Interviewer: The target is a MarR family DNA-binding transcriptional regulator from Thermoclostridium caenicola, and the design is an 86-residue minibinder.

Target sequence: MVGSALALISAIRDRANRFLEEQMARHGLHGLVTSHGNILYNLFIHKEMSMKELSRVTGKDKSTITALVNKLLDLGYVTRKRDPEDQRSYCVSLTPKGAAMEKAFFQISEELMTTLYRGISEEEQQQLVALLKRIKDNF

Starting design: QKKEELKKSFKALMKKFFKFKGVSEETIDEASDPLDDLDFDDDDDDEEDVFDKFYELMKAVAKTNSSLSSISLAALLFFALFFLFF

Predicted starting complex, target first:
């Protein structure tokens, strides 16, 4: 039974990802992947960012950022205007619809943690994380 | 440098999350000060250790604030780790 740890970790990650997608859809966040979340998160914090800044903080190239931003534009979560500091670039900011998603992200995070730790005490949670960290550090 | 940017981003996120949970502005400001005092030297090799320090500070805040359960703090850290690093 102890030999199943990696299989369990993989299964837990897969089920958690499906849970996140389901909860995003329930909160009206259809058609988004985690990379969209990274962009939206940075906009929650910084209000407005250039395409260059988004590429830098996400680590994604220009074409990838463009595709992600275009999806957010199409869904009405962001707007785009020319960067007044660089006419060949654009600045991206949240619409009211996009800004409203912050609450949903907080709710989804709490729903995931509630589900993950259901029936698991605080002491057991700390033990689990400590053991997983020790296993990670062996590699 | 990256750890200082991470601290600033986490502080901003913490403030938003605590407001969402109904924590007072006074408590939010008090929680922010210890975060500013965290010291990350050149020998700090693991971003995970940085989040452990964040967690311990936030746990102290939660003891005096019923709006912040252990699940709430876990959610804050999950959100920070998941969306800051994707």
């Amino acid at each position: 039974m102890v030999g199943s740890a990696l299989a369990l970790i993989s299964a837990i990650r897969d089920r958690a990802n499906r849970f996140l997608e389901e909860q995003m859809a329930r909160h009206g966040l259809h058609g988004l992947v985690t990379s969209h979340g990274n962009i939206l998160y940075n906009l929650f914090i910084h209000k407005e960012m250039s395409m260059k800044e988004l590429s830098r903080v996400t680590g994604k190239d220009k074409s990838t950022i463009t595709a992600l931003v275009n999806k957010l534009l199409d869904l009405g979560y962001v707007t785009r205007k020319r960067d007044p500091e660089d006419q060949r670039s654009y600045c991206v900011s949240l619409t009211p619809k996009g800004a409203a998603m912050e609450k949903a992200f907080f709710q989804i995070s709490e729903e995931l943690m509630t589900t993950l730790y259901r029936g698991i005490s605080e002491e057991e949670q700390q033990q689990l994380v400590a053991l997983l960290k020790r296993i990670k550090d062996n590699f | 440098q990256k750890k200082e940017e991470l601290k600033k981003s986490f502080k901003a996120l913490m403030k938003k999350f605590f407001k969402f949970k109904g924590v007072s502005e006074e408590t939010i400001d008090e929680a922010s000060d210890p975060l500013d005092d965290l010291d990350f030297d050149d020998d700090d090799d693991d971003e995970e250790d940085v989040f452990d320090k964040f967690y311990e500070l936030m746990k102290a805040v939660a003891k005096t604030n019923s709006s912040l359960s252990s699940i709430s703090l876990a959610a804050l850290l999950f959100f920070a780790l998941f969306f800051l690093f994707f």

How does the binder sit?

Designer: Mainly on its first and fourth helices. From helix 1, Leu13, Phe17 and Phe20 gather around the target's Phe106, while Lys16 and Lys21 form salt bridges with the target's Glu102 and Glu110. Helix 4 lays Ile71, Phe78, Phe79 and Phe83 along a largely nonpolar surface that includes the target's Met113 and Tyr41. All structures and outcomes here are computed predictions of the interface, not measurements.

Interviewer: What does Leu84Ser do to this binder?

Designer: It is computed to be neutral. In helix 4, leucine rests against the target's Tyr41, whereas serine only grazes Asn38. That leucine contact seems dispensable, and the starting design remains the current lead.

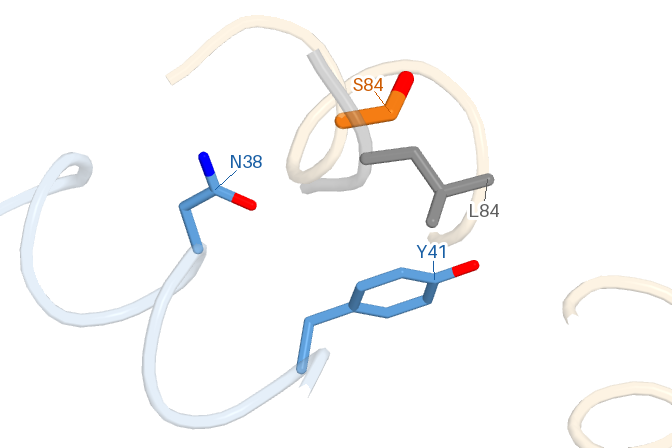
Leu84Ser near the target's Asn38 and Tyr41, with the old side chain gray, the new one orange and target residues blue. Here and below, any dashes link polar atoms that lie close in one sampled model; the text goes by what most predictions agree on, which may be fewer bonds.

Interviewer: And Ile71Phe + Phe78His?

Designer: The pair is computed to be strongly unfavorable. Phe71 loses isoleucine's contact with the target's Tyr117. Phe78 lies against the target's Leu20, Ser109, Leu112 and Met113, but histidine retains only Met113. A polar ring probably suits that greasy patch poorly, though either replacement could be responsible.

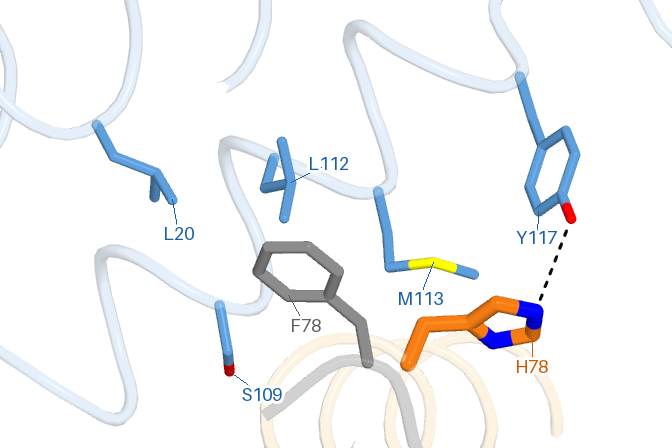
Phe78His with the target's Leu20, Ser109, Leu112, Met113 and Tyr117.

Interviewer: How does Phe17Ile fare?

Designer: This mutant is computed to be very unfavorable. Phenylalanine reaches from helix 1 to the target's Phe106 and Glu110, while isoleucine meets only Phe106. The binder's Lys21 also stops lying against Glu110, suggesting that the ring helps seat its neighbors.

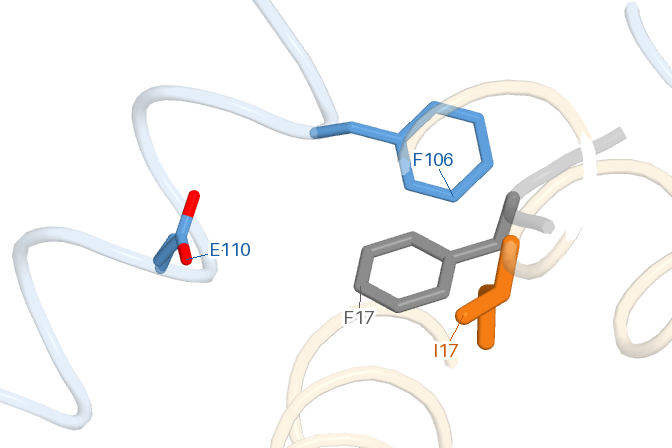
Phe17Ile beside the target's Phe106 and Glu110.

Interviewer: What about Phe78Thr + Phe83Met?

Designer: Together they are computed to be strongly unfavorable. Thr78 gains a hydrogen bond to the backbone of the target's Ser109 but leaves Leu20 and Leu112. Met83 gives up the ring's contacts with the target's Gly37 and Tyr41, merely brushing Asn38 and Asn42. The binder shifts position, perhaps because helix 4 loses so much aromatic surface.

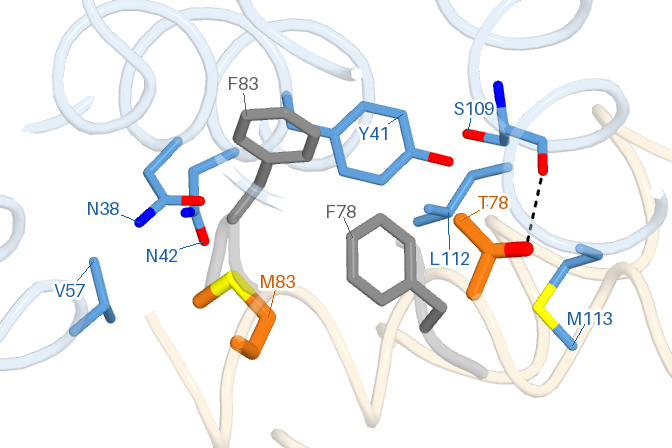
Phe78Thr + Phe83Met amid the target's Asn38, Tyr41, Asn42, Ser109, Leu112 and Met113.

Interviewer: And Phe79Tyr + Phe86Ile?

Designer: The computed effect is neutral. Tyr79 preserves phenylalanine's contacts with the target's Tyr41, Phe105 and Phe106, so there appears to be room for a hydroxyl. At the binder's tail, Ile86 settles against the target's Thr34, which phenylalanine only skims. Neither is kept.

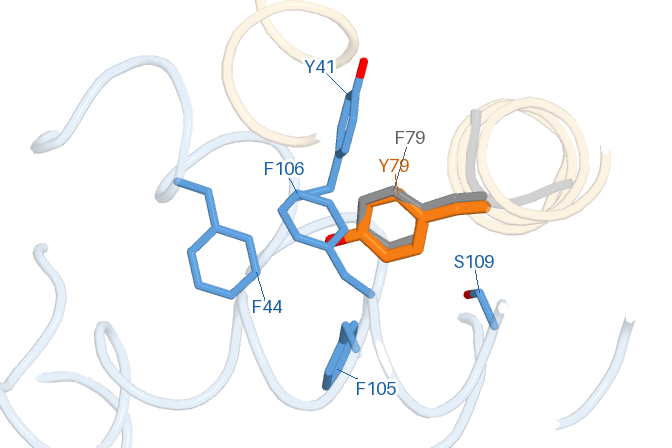
Phe79Tyr among the target's Tyr41, Phe44, Phe105 and Phe106.

Interviewer: What happens with Phe20Tyr?

Designer: It is computed to make little difference. This helix 1 ring still lies along the target's Lys103, Phe106 and Gln107, and its hydroxyl adds a hydrogen bond to Glu110. The binder's Phe83 meanwhile loses its backbone hydrogen bond to the target's Asn38, which may offset the gain.

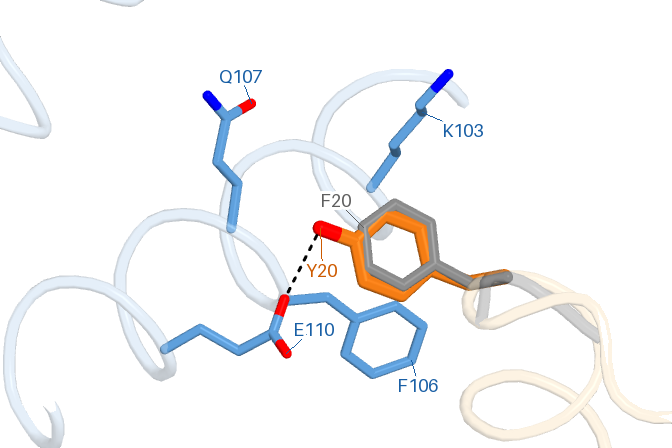
Phe20Tyr with the target's Lys103, Phe106, Gln107 and Glu110.

Interviewer: And Phe86Gln?

Designer: That replacement is computed to be favorable, and the mutant becomes the current lead. Glutamine rests on the target's Thr34, where phenylalanine makes only glancing contact. A polar side chain may suit this edge better, but Ile86 also reaches Thr34, so the contact alone doesn't explain the gain.

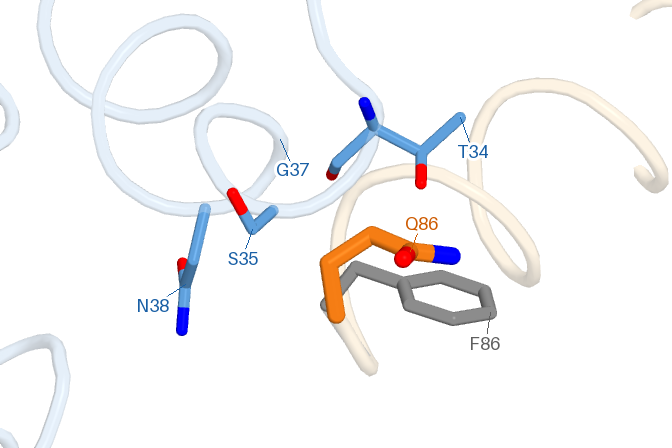
Phe86Gln near the target's Thr34, Ser35, Gly37 and Asn38.

Interviewer: With Gln86 in place, what does Phe83Trp + Leu84Ser do?

Designer: It is computed to be neutral. In the current lead, Phe83 touches the target's Gly37 and Phe105. Tryptophan keeps those and extends to Thr34 and Tyr41, while Ser84 stays against Tyr41. The site seems to accept a larger ring without rewarding it.

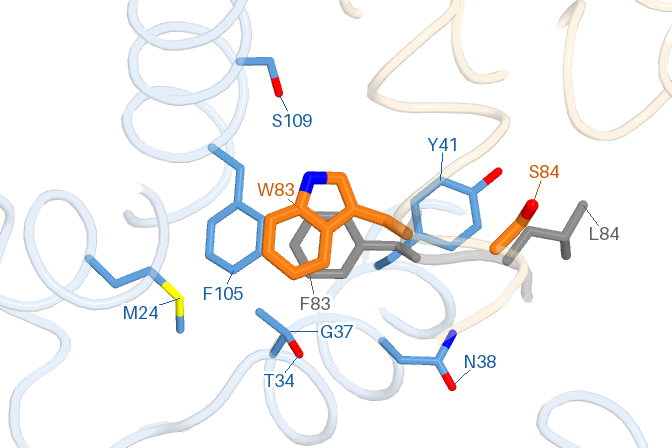
Phe83Trp + Leu84Ser with the target's Thr34, Gly37, Asn38, Tyr41 and Phe105.

Interviewer: How about Ala80Val?

Designer: No real change is computed. Alanine has no consistent partner here, and valine reaches from helix 4 to the target's Tyr41. The binder's Lys16 and Phe82 lose touch with the target's Ile45 and Thr34, respectively, so the extra bulk may simply trade contacts.

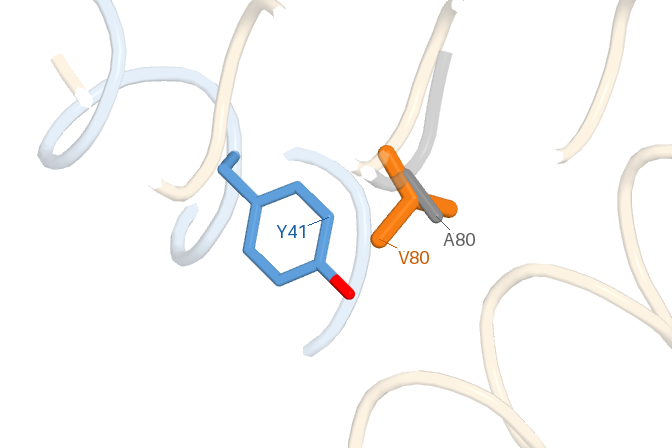
Ala80Val beside the target's Tyr41.

Interviewer: And Leu84Ser alone on the current lead?

Designer: Again it is computed to be neutral. Serine touches the target's Tyr41 as leucine does, so a large hydrophobic side chain appears unnecessary here. Leucine stays.

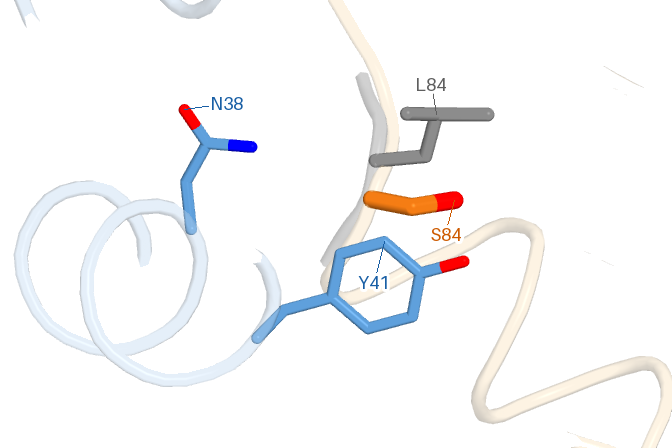
Leu84Ser next to the target's Asn38 and Tyr41.

Interviewer: What comes of Lys16Asn + Phe20Tyr?

Designer: The combination is computed to be neutral. Asn16 swaps lysine's salt bridge with the target's Glu102 for a hydrogen bond and loses the link to Phe44's backbone. It also removes a positive charge near the target's Lys47, while Tyr20 bonds to Glu110. These gains and losses may cancel.

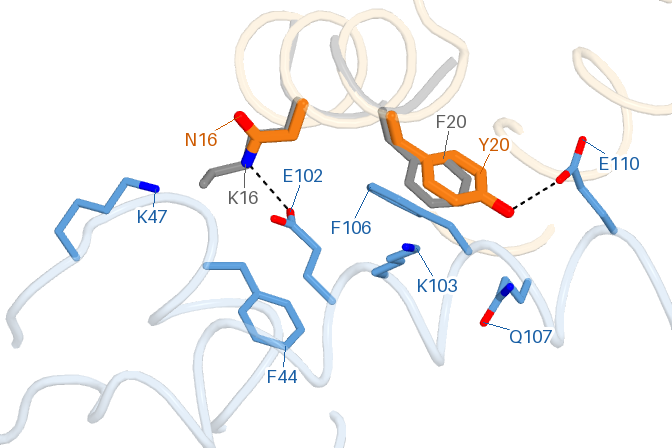
Lys16Asn + Phe20Tyr with the target's Phe44, Lys47, Glu102, Phe106 and Glu110.

Interviewer: And Phe17Leu?

Designer: Leucine is computed to be strongly unfavorable. Like isoleucine, it keeps the target's Phe106 but misses Glu110, and the binder's Lys21 again loses its snug fit there. Hydrophobicity alone seems insufficient without the ring's reach and flat shape.

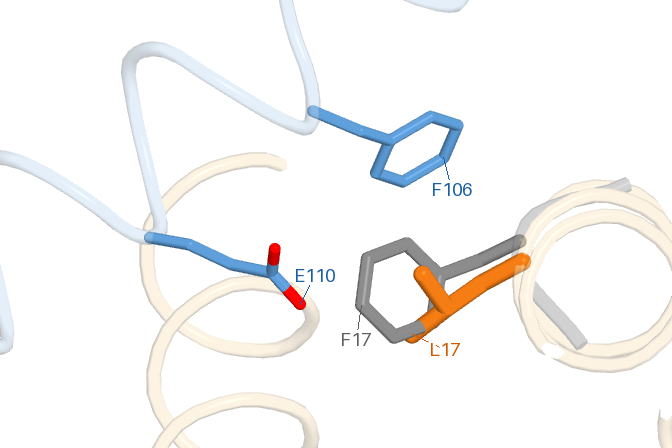
Phe17Leu beside the target's Phe106 and Glu110.

Interviewer: What about Ser70Leu + Ile71Thr?

Designer: This mutant is computed to be unfavorable. Near the start of helix 4, Leu70 still touches the target's Glu122 but cannot make serine's hydrogen bond. Thr71 keeps the target's Met113 and Thr114 but loses Tyr117. Either loss could account for the result.

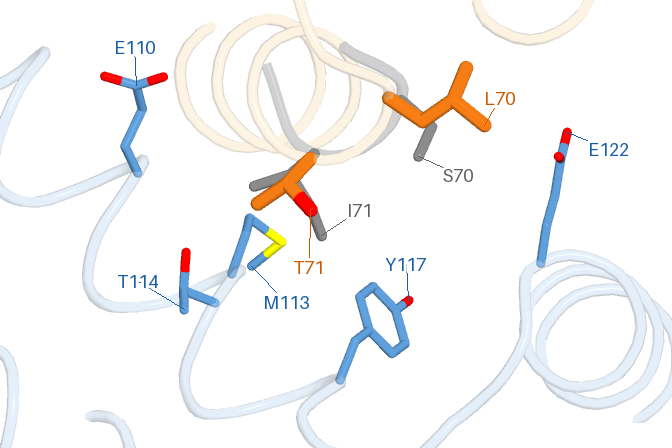
Ser70Leu + Ile71Thr with the target's Met113, Thr114, Tyr117 and Glu122.

Interviewer: And Ala74Gly?

Designer: It is computed to be unfavorable. Alanine's methyl sits against the target's Met113, which glycine hardly reaches, and the binder's Ile71 slips off the target's Tyr117. Glycine probably leaves a gap and may also loosen helix 4.

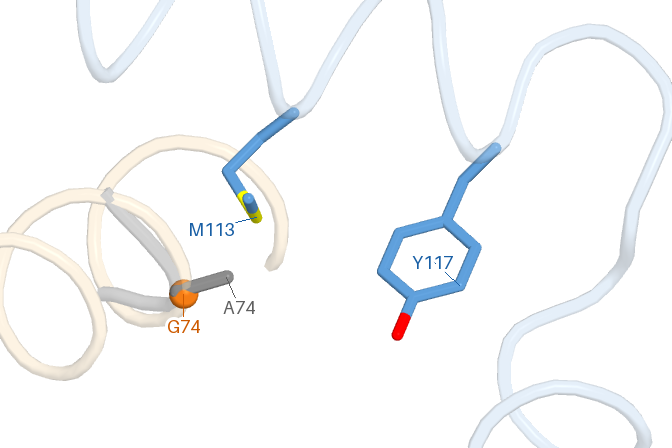
Ala74Gly near the target's Met113 and Tyr117.

Interviewer: How does Phe20Tyr + Phe82Trp turn out?

Designer: The computed outcome is essentially unchanged. Tyr20 bonds to the target's Glu110 but leaves Gln107. In helix 4, Trp82 exchanges phenylalanine's contact with the target's Thr34 for the target's Leu20, Met24 and Phe105. The contacts don't show why that added nonpolar coverage brings no gain.

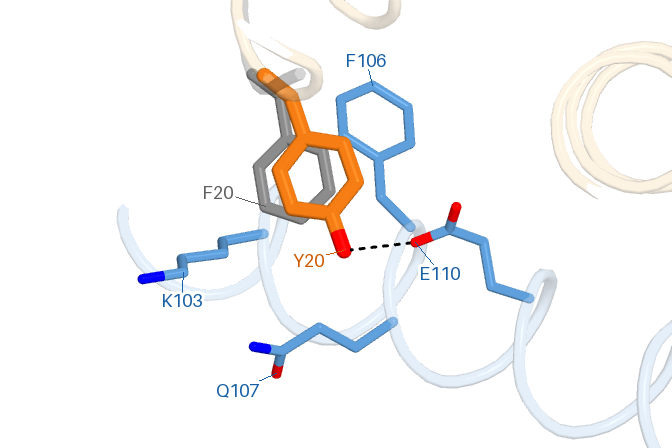
Phe20Tyr against the target's Lys103, Phe106, Gln107 and Glu110.

Interviewer: And Leu13Met + Phe20Tyr?

Designer: This pair is computed to be favorable and joins Gln86 in the current lead. Met13 keeps leucine's contacts with the target's Tyr41 and Phe106 and extends to Phe44 and Ile45, as a long, flexible side chain can. Tyr20 adds its hydrogen bond to the target's Glu110. Earlier Tyr20 mutants are neutral, which points toward methionine, but no mutant isolates Met13.

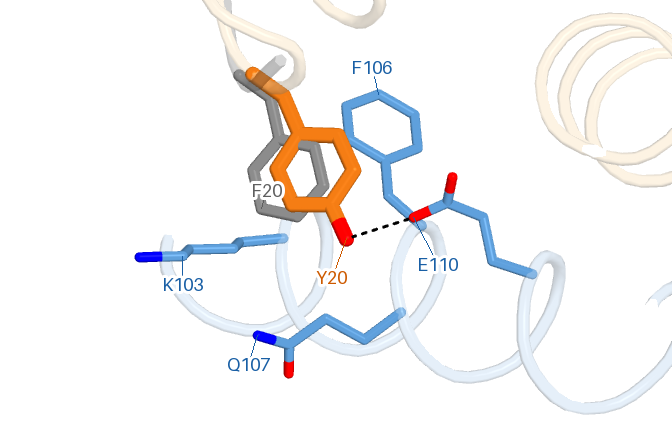
Phe20Tyr alongside the target's Lys103, Phe106, Gln107 and Glu110.

Interviewer: From there, what does Phe83Glu do?

Designer: It is computed to be highly unfavorable. Glutamate hydrogen-bonds to the target's Asn42 but abandons Gly37, Tyr41, Phe105 and the backbone bond to Asn38. Given the tryptophan and methionine mutants, this site probably needs a broad aromatic face.

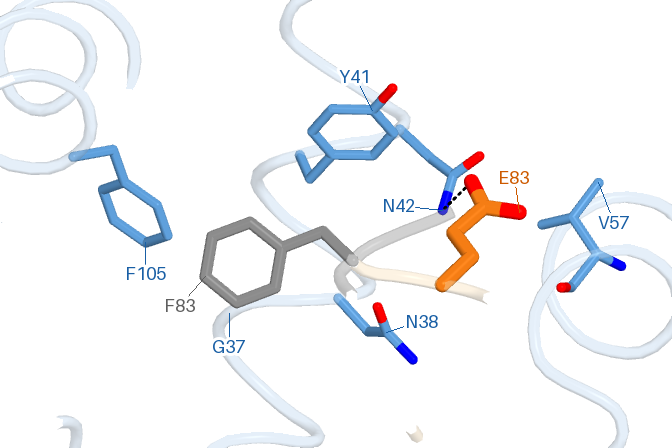
Phe83Glu among the target's Gly37, Asn38, Tyr41, Asn42 and Phe105.

Interviewer: And Phe78Thr by itself?

Designer: The replacement is computed to be unfavorable. Threonine retains the target's Met113 but loses its Leu20, Ser109 and Leu112, presumably leaving that patch underfilled. The penalty is milder than with Phe83Met alongside, suggesting that methionine adds its own cost, although the backgrounds differ.

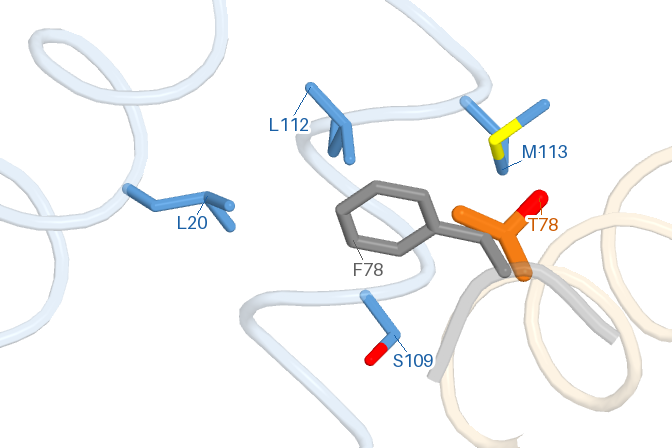
Phe78Thr with the target's Leu20, Ser109, Leu112 and Met113.

Interviewer: What about Phe17Asp + Phe79Lys?

Designer: They are computed to be strongly unfavorable. In the current lead, both rings touch the target's Phe106, and Phe79 also meets its Tyr41, Phe44 and Phe105. The mutant cannot be placed reliably, so its contacts are unknown. Charges are plausibly costly in this aromatic cluster, but their separate effects are unresolved.

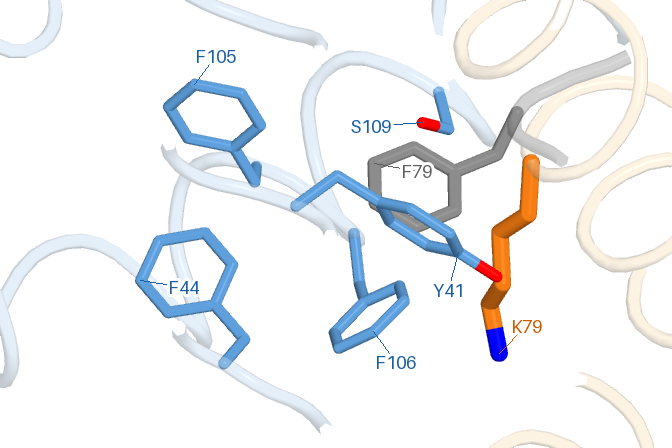
Phe79Lys with the target's Tyr41, Phe44, Phe105 and Phe106.

Interviewer: Which design comes out best overall?

Designer: The one carrying Leu13Met + Phe20Tyr + Phe86Gln. It is computed to be favorable relative to the start, and its interface is predicted with confidence.

Final design: QKKEELKKSFKAMMKKFFKYKGVSEETIDEASDPLDDLDFDDDDDDEEDVFDKFYELMKAVAKTNSSLSSISLAALLFFALFFLFQ

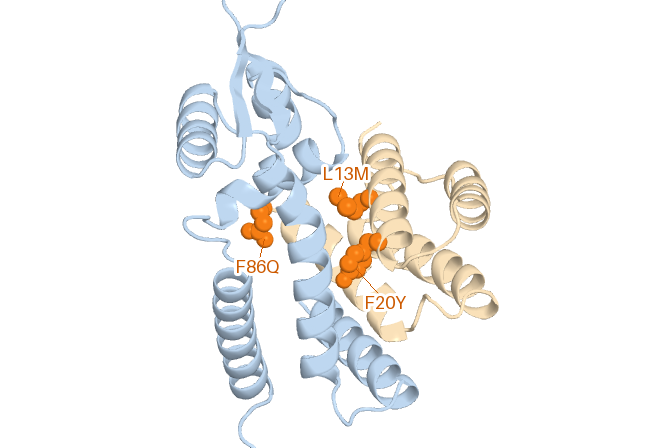
The whole final complex, with the target pale blue, the binder pale orange and the side chains that differ from the start as orange spheres.

Interviewer: So what does this target want from a binder?

Designer: The predictions favor an aromatic core, with binder Phe17 against the target's Phe106 and Glu110, Phe78 in the patch around Leu112 and Met113, and rings at 79 and 83 near Tyr41 and Phe105. Binder Ala74 and Ile71 provide nonpolar cover for the target's Met113 and Tyr117. Methionine at 13, paired with tyrosine at 20, is favored, as is glutamine at 86.

Around that core, the model retains salt bridges from binder Lys16, Lys21, Glu48 and Asp52 to the target's Glu102, Glu110, Lys136 and Lys133, respectively, though the one from Lys16 appears replaceable. Binder positions 80, 82 and 84 seem tolerant. The predictions argue against aliphatic substitutes at 17, small or polar residues at 78, glycine at 74, changes at 70 and 71 that give up the Tyr117 contact, and charges in place of the core rings.